Designing a minibinder against HPr

The surface this binder covers on HPr, a phosphocarrier protein of the phosphotransferase system from Thermosulfurimonas, is made of helices and their neighboring loops. One stretch is rich in positively charged arginine and lysine, while another offers leucine and isoleucine side chains beside an aspartate. All structures and outcomes here are computed, so experiments could tell a different story.

The target sequence is: MKIEEEIEIKGRLGLHARPAAKLAKALNGLKAQVLIGRGEKLVDARSILDVLTLAASAGTRLRIVAEGEEAEKALNEIKRVLEAYA

The starting binder, 87 residues long, is: MNPILDLLKKLLKLTDEYEKAANAGDKKELRRVGDKIVDVEFELKDVIKNYKPGEPRDEFTAIVLEIDDKFEDNPKMEKEMDAFPKQ

The predicted pose of the binder on its target:
């Protein structure tokens, strides 16, 4: 199963240290590959440092691509994390 | 020496200061340290653009995880930081 969604990060700090860590923690143990990115750059959402290199500022629309057995659960977890920083 | 590592270590130190202020209920110190945390996060965003493959990824990752762990282990601290002025 493969699903894609776009979400805007609205928080003043954008995709900074804490949400990057929370993404990796939330995806731990889920049976899905998850990519997150902007434009044509997609990185492994479990990689805290790669997520930080996106340098996503407030207002950035992030692409989220989840694929696997638990793809929908993984997408929901990412939305929960990013919406807490909206 | 490494600008990313230096900023991450500074952020961790400020996180410890923020925790102490939150535990003490010191609103003035929370604002002072919170402002510094915001400044460091913006500086990190600028510097991280120059990240090169082969830099010490494990050390960077460990520091970021430790920072978030401190917030997750202290709901009062996390609530204060999440309520910090957005503008």
């Amino acid at each position: 199963m493969k699903i894609e969604e776009e979400i805007e990060i609205k928080g003043r700090l954008g995709l900074h240290a804490r949400p990057a860590a929370k993404l990796a923690k939330a995806l731990n143990g889920l049976k899905a590959q998850v990519l997150i990115g902007r434009g044509e750059k997609l990185v492994d959402a479990r990689s805290i440092l790669d997520v930080l290199t996106l340098a996503a500022s407030a207002g950035t629309r992030l692409r989220i691509v989840a694929e696997g057995e638990e793809a929908e659960k993984a997408l929901n977890e990412i939305k929960r994390v990013l919406e807490a920083y909206a | 020496m490494n600008p990313i590592l230096d900023l991450l270590k500074k952020l961790l130190k400020l996180t410890d200061e923020y925790e102490k202020a939150a535990n003490a209920g010191d609103k003035k110190e929370l604002r002072r340290v919170g402002d510094k945390i915001v400044d460091v996060e913006f500086e990190l965003k600028d510097v991280i653009k120059n990240y090169k493959p082969g830099e010490p990824r494990d050390e960077f990752t460990a520091i970021v995880l430790e920072i978030d762990d401190k917030f997750e282990d202290n709901p009062k601290m996390e609530k204060e930081m999440d309520a910090f002025p957005k503008q």

The binder meets HPr mainly through its second, third and fourth helices. In each round, a script makes one mutation in the best design so far, and the result is compared with that design.

Round 1 changes lysine 45 to leucine in the binder's second helix, and is predicted to diminish binding. The lysine hydrogen-bonds to the backbone of target Leu13 and Ala56 and rests against Ala55. Leucine only grazes this area. A short, oily side chain is probably a poor match for exposed backbone oxygens, so the lysine stays.

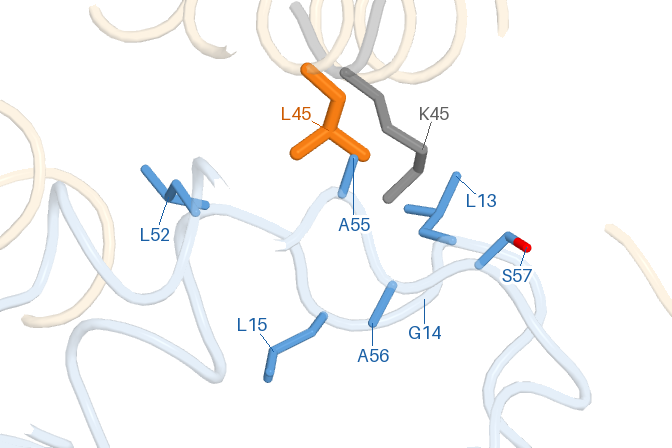
Lysine 45 to leucine near target Leu13, Ala55 and Ala56, with the old side chain in gray, the new one in orange and target residues in blue. The close-ups each come from a single predicted structure, whose polar contacts are dashed; the description keeps to bonds found in a majority of the models.

Round 2 takes glutamate 41 to aspartate, one turn earlier on the same helix. Predicted binding diminishes. Glutamate lies against target Leu13 and His16 and hydrogen-bonds to the backbone of Ala17, whereas aspartate keeps only His16. Other contacts fade too, including binder Phe42 with target Arg12. The charge is unchanged, which suggests that reach matters here.

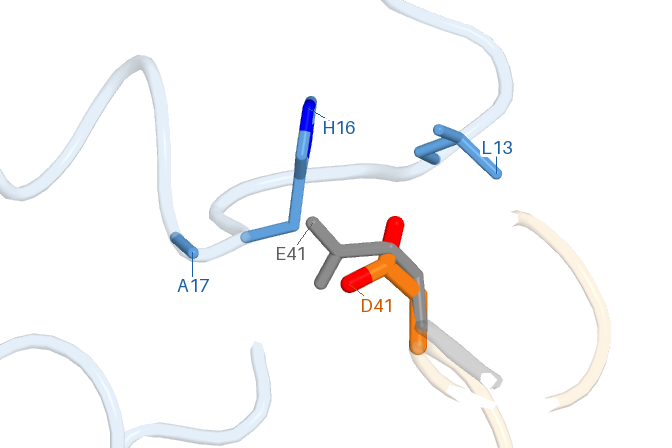
Glutamate 41 to aspartate, with target Leu13, His16 and Ala17.

In round 3, glutamate 41 to glutamine is predicted to diminish binding sharply. Again only the contact with target His16 survives. Binder Asp68 gains a salt bridge to target Arg18, but binder Val38, Phe42 and Lys45 each lose a hold on the target's loops. Glutamine has the length without the charge, and aspartate the charge without the length, so the site appears to need both. Glutamate remains.

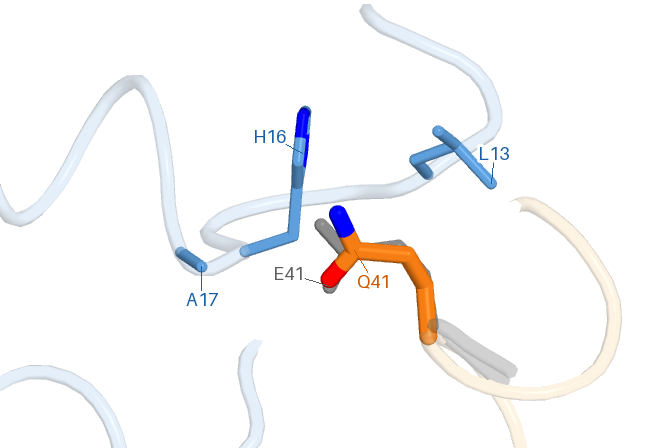
Glutamine in place of glutamate 41, beside target Leu13, His16 and Ala17.

Round 4 tries valine 64 to phenylalanine in the third helix, and the model expects diminished binding. Valine sits against target Ala17 and Ile48, and the ring extends that to Leu49 and Leu52. However, binder Glu41, Phe42 and Arg57 all give up packing against the target. The extra bulk may unsettle its neighbors, and the mutation is dropped.

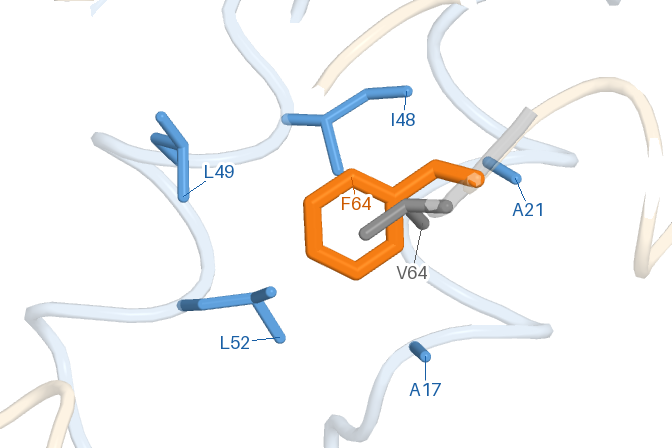
Valine 64 to phenylalanine among target Ala17, Ile48, Leu49 and Leu52.

Round 5 brings proline 56 to leucine, in the loop before the third helix, with a predicted boost to binding. Neither residue touches HPr consistently, and next door, binder Arg57 stops leaning on target Leu49. The contacts do not explain the gain, though removing a rigid proline could let the loop settle differently. Leu56 joins the best design so far.

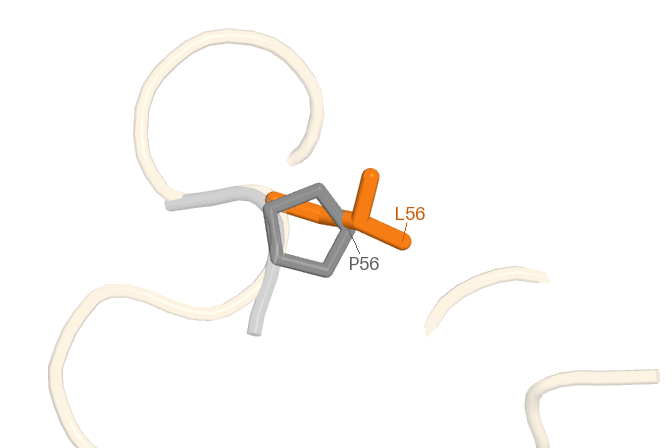
Proline 56 to leucine, with no target residue near enough to be drawn.

With lysine 49 to proline, round 6 leaves predicted binding about the same. This lysine in the second helix rested on target Ala55 at the start, but has no lasting contact in the current design. Proline just brushes target Thr53 and Ala55. Little seems to be at stake, and the lysine is kept.

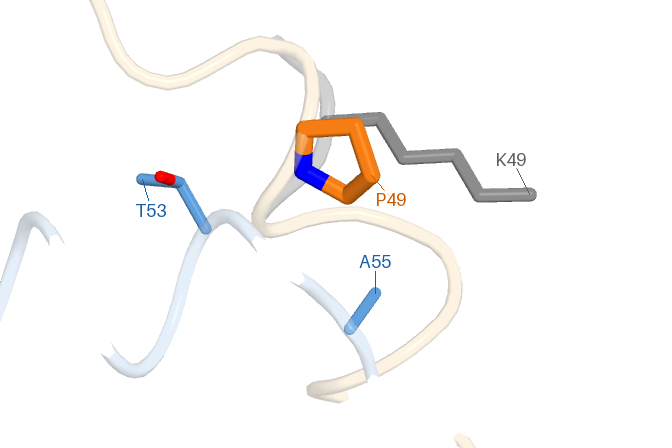
Lysine 49 to proline near target Thr53 and Ala55.

Round 7 converts arginine 57 to tyrosine at the start of the third helix, which is predicted to diminish binding. Arginine forms a hydrogen bond with target Ser47 and a salt bridge with Asp50. Tyrosine makes neither and only skims Leu49. Binder Leu56 moves into contact with target Leu49, but binder Tyr51 loses both Leu49 and Thr53. The ring seems a poor trade for a charge pair, so arginine stays.

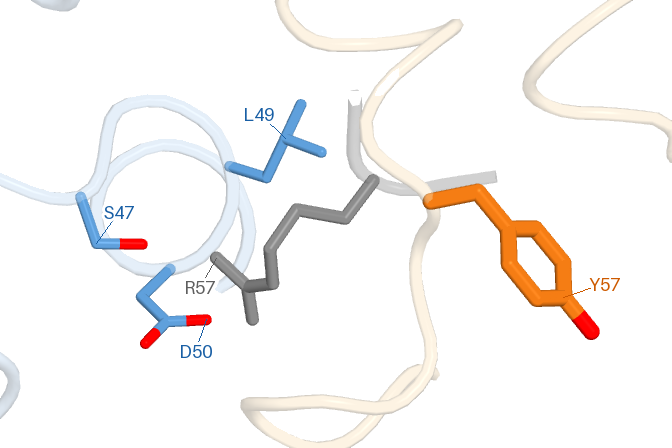
Arginine 57 to tyrosine, with target Ser47, Leu49 and Asp50.

Round 8 turns to the first helix with leucine 11 to aspartate, and modelled binding is diminished. Leucine has only a faint contact with target Ala17, and aspartate has no stable one. So small an interface change hardly accounts for the result. Perhaps the leucine helps hold the binder's helices together, a job that suits a charged residue badly. It is retained.

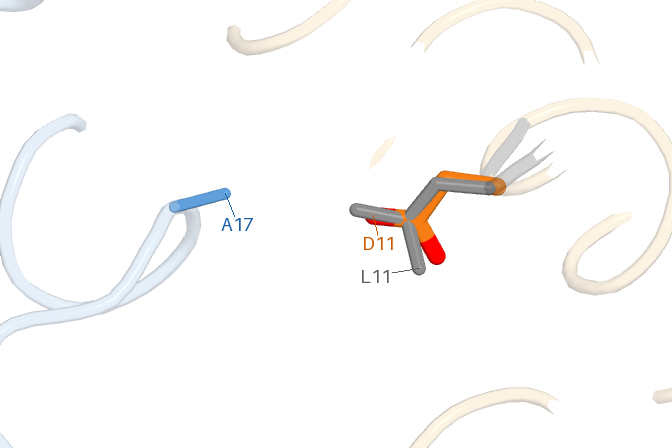
Leucine 11 to aspartate, with target Ala17.

In round 9, phenylalanine 71 to tryptophan in the third helix is expected to diminish binding. Both rings lie against target Arg18, and binder Arg57 regains its contact with target Leu49. But in the fourth helix, binder Glu78 loses its salt bridge to target Lys22, and Asp82 loses its bridge to Arg18. The larger ring may crowd this charged network, and it is not kept.

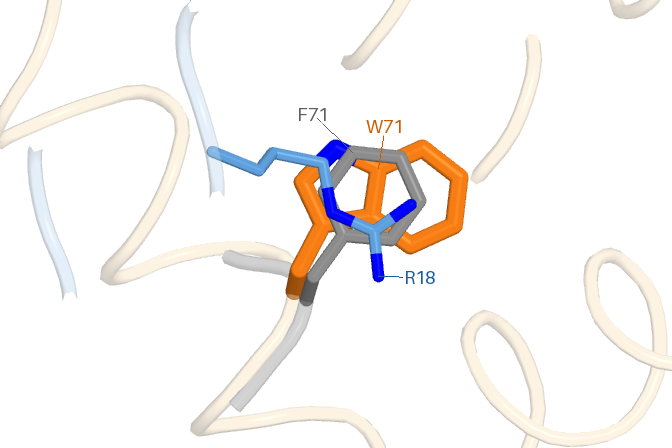
Phenylalanine 71 to tryptophan beside target Arg18.

Round 10 changes aspartate 69 to asparagine, also in the third helix, and is predicted to boost binding. A salt bridge with target Lys25 becomes a hydrogen bond to the same residue. Binder Asp68 and Glu72 already pair with that lysine, so a neutral amide may keep a useful contact while easing repulsion among the binder's clustered acids. Asn69 is carried forward alongside Leu56.

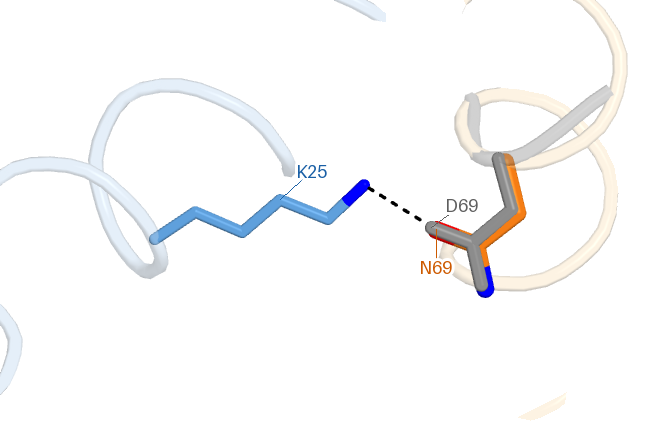
Aspartate 69 to asparagine beside target Lys25.

Round 11, lysine 45 to arginine, makes no real difference to predicted binding. Arginine gives up the backbone hydrogen bonds to target Leu13 and Ala56 and lies along Ala55 and Ser57 instead. Since leucine fared worse here, a long, positively charged side chain may count for more than those particular bonds. The best design so far keeps its lysine.

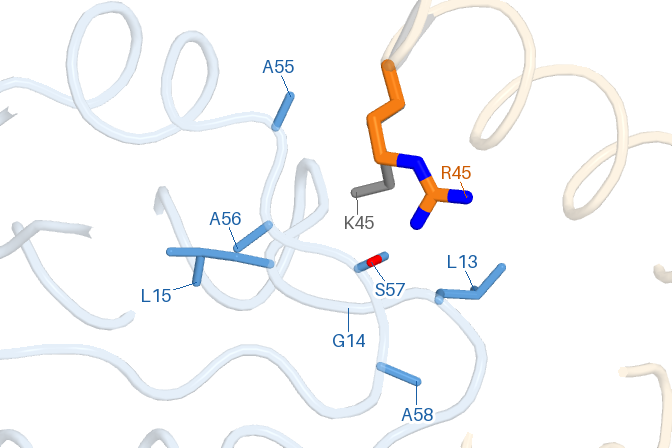
Lysine 45 to arginine near target Leu13, Ala55, Ala56 and Ser57.

Round 12 tests arginine 57 to glutamine, and diminished binding is the prediction. The arginine is now touching target Leu49 again, and glutamine preserves that contact. It loses the links to Ser47 and Asp50, however, while binder Lys45 no longer rests on target Ala56. Tyrosine forfeited the same polar links, which points to them as the reason for keeping arginine.

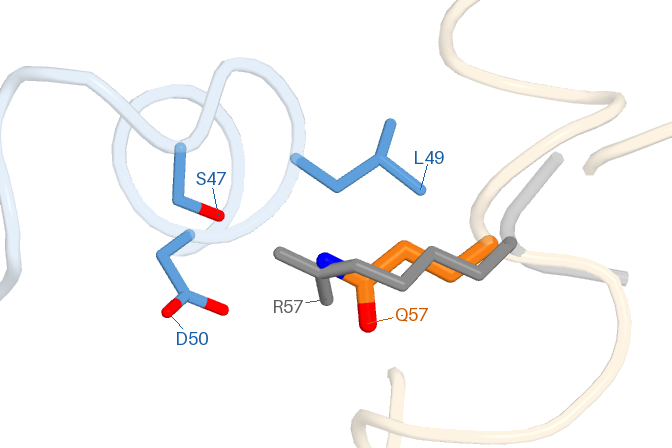
Arginine 57 to glutamine, with target Ser47, Leu49 and Asp50.

Phenylalanine 71 to lysine, in round 13, is predicted to diminish binding severely. The ring had been lying against target Arg18. With lysine, the model cannot place the binder with any certainty, so the new contacts are unknown. A positive charge facing an arginine is a plausible cause. Taken with the tryptophan result, this suggests that the site prefers an uncharged ring of moderate size, and phenylalanine stays.

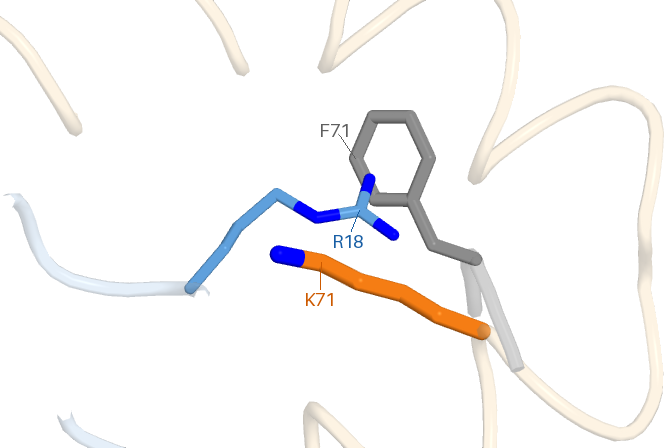
Phenylalanine 71 to lysine, with target Arg18.

Round 14 makes the change isoleucine 48 to leucine in the second helix, and computed binding diminishes. The binder's isoleucine contacts target Leu52 and Thr53, but leucine holds only Leu52. The two are equally large and similarly oily, so the position of the branch probably decides the fit. Isoleucine is retained.

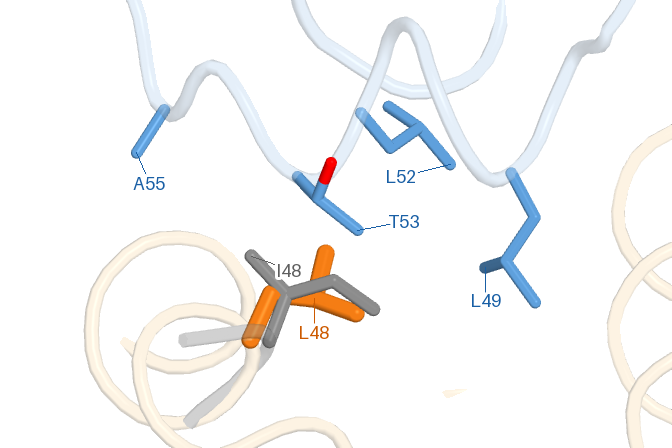
Isoleucine 48 to leucine beside target Leu52 and Thr53.

In round 15 the mutation is tyrosine 51 to serine, in the loop after the second helix, and it is predicted to diminish binding. Tyrosine covers target Leu49 and Thr53, while serine makes no lasting contact. Binder Pro53 picks up target Leu49 and binder Leu65 reaches target Lys25, but binder Lys45 loses its packing on target Ala56. These shifts apparently cannot replace a broad ring, so tyrosine remains.

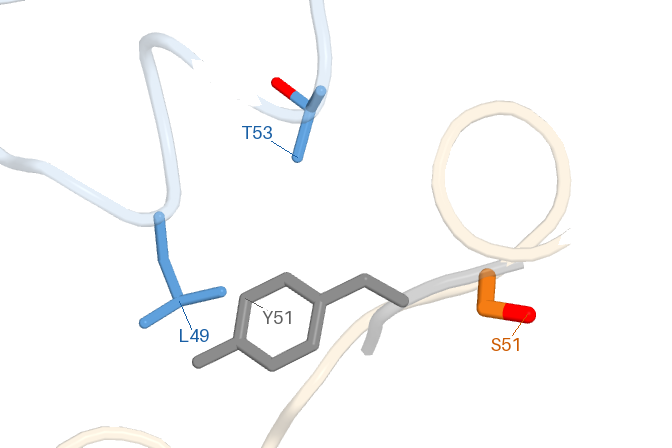
Tyrosine 51 to serine near target Leu49 and Thr53.

Round 16 takes methionine 81 to arginine in the fourth helix. The model predicts diminished binding. Methionine only brushes target Arg18, whereas arginine sets a second positive charge close to it. Binder Asp82 loses its salt bridge to Arg18, and binder Lys45 again slips off target Ala56. Repulsion is the likely culprit, and the mutation is set aside.

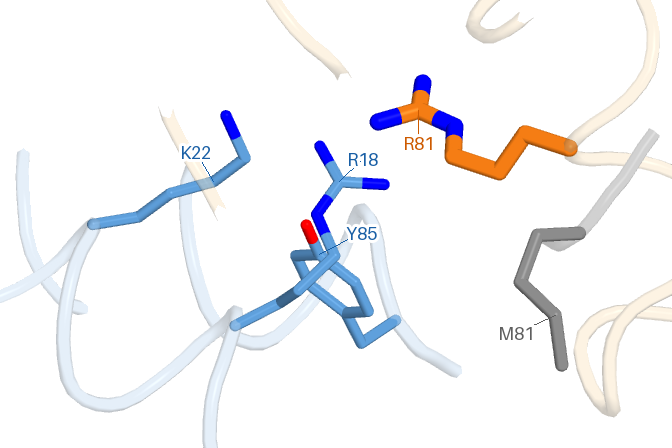
Methionine 81 to arginine near target Arg18, Lys22 and Tyr85.

Round 17 changes proline 85 to leucine, farther along the fourth helix, and a boost to binding is predicted. Proline rests against target Arg12, while leucine contacts Leu13 instead. Binder Phe42 also lets go of Arg12. The new leucine joins binder Val38 and Phe42 around target Leu13, and better burial of that oily side chain may explain the gain. Leu85 is kept.

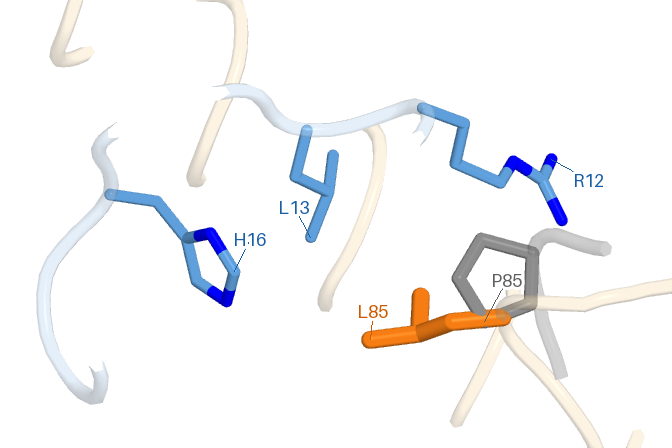
Proline 85 to leucine, with target Arg12, Leu13 and His16.

The overall best design combines proline 56 to leucine, aspartate 69 to asparagine and proline 85 to leucine. It is predicted to bind far better than the starting design, and its interface is modelled with confidence.

Its sequence is: MNPILDLLKKLLKLTDEYEKAANAGDKKELRRVGDKIVDVEFELKDVIKNYKPGELRDEFTAIVLEIDNKFEDNPKMEKEMDAFLKQ

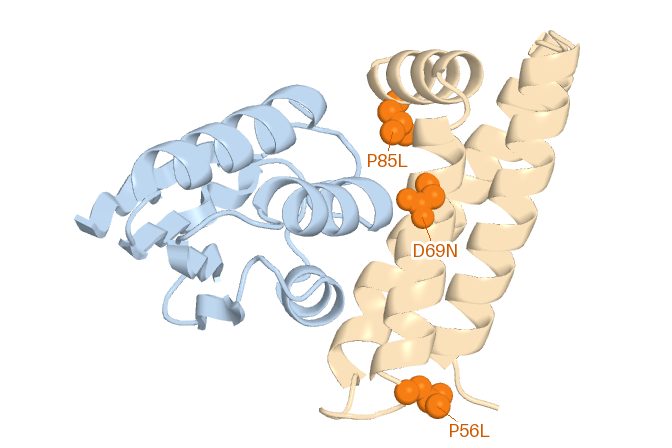
The final complex, with the target in pale blue, the binder in pale orange and the side chains that differ from the start as orange spheres.

Around target Leu13 and His16, the predictions favor nonpolar cover from binder Val38, Phe42 and Leu85, a full-length glutamate at 41, and lysine or arginine at 45. Over the target's patch from Ile48 to Thr53, they favor well-fitted shapes: the binder's isoleucine at 48, tyrosine at 51 and compact valine at 64, with Phe60 and Leu65 alongside. Binder position 57 does best as an arginine reaching target Ser47 and Asp50. Away from close contact, leucine is preferred at binder positions 11 and 56.

Facing target Arg18, Lys22 and Lys25, the favored design uses acids at binder positions 68, 72, 78 and 82, a neutral asparagine at 69 and phenylalanine at 71. The predictions argue against positive charge near target Arg18, extra bulk at binder positions 64 and 71, a shortened or neutral residue at 41, and the loss of the ring at 51 or the positive charge at 45 or 57.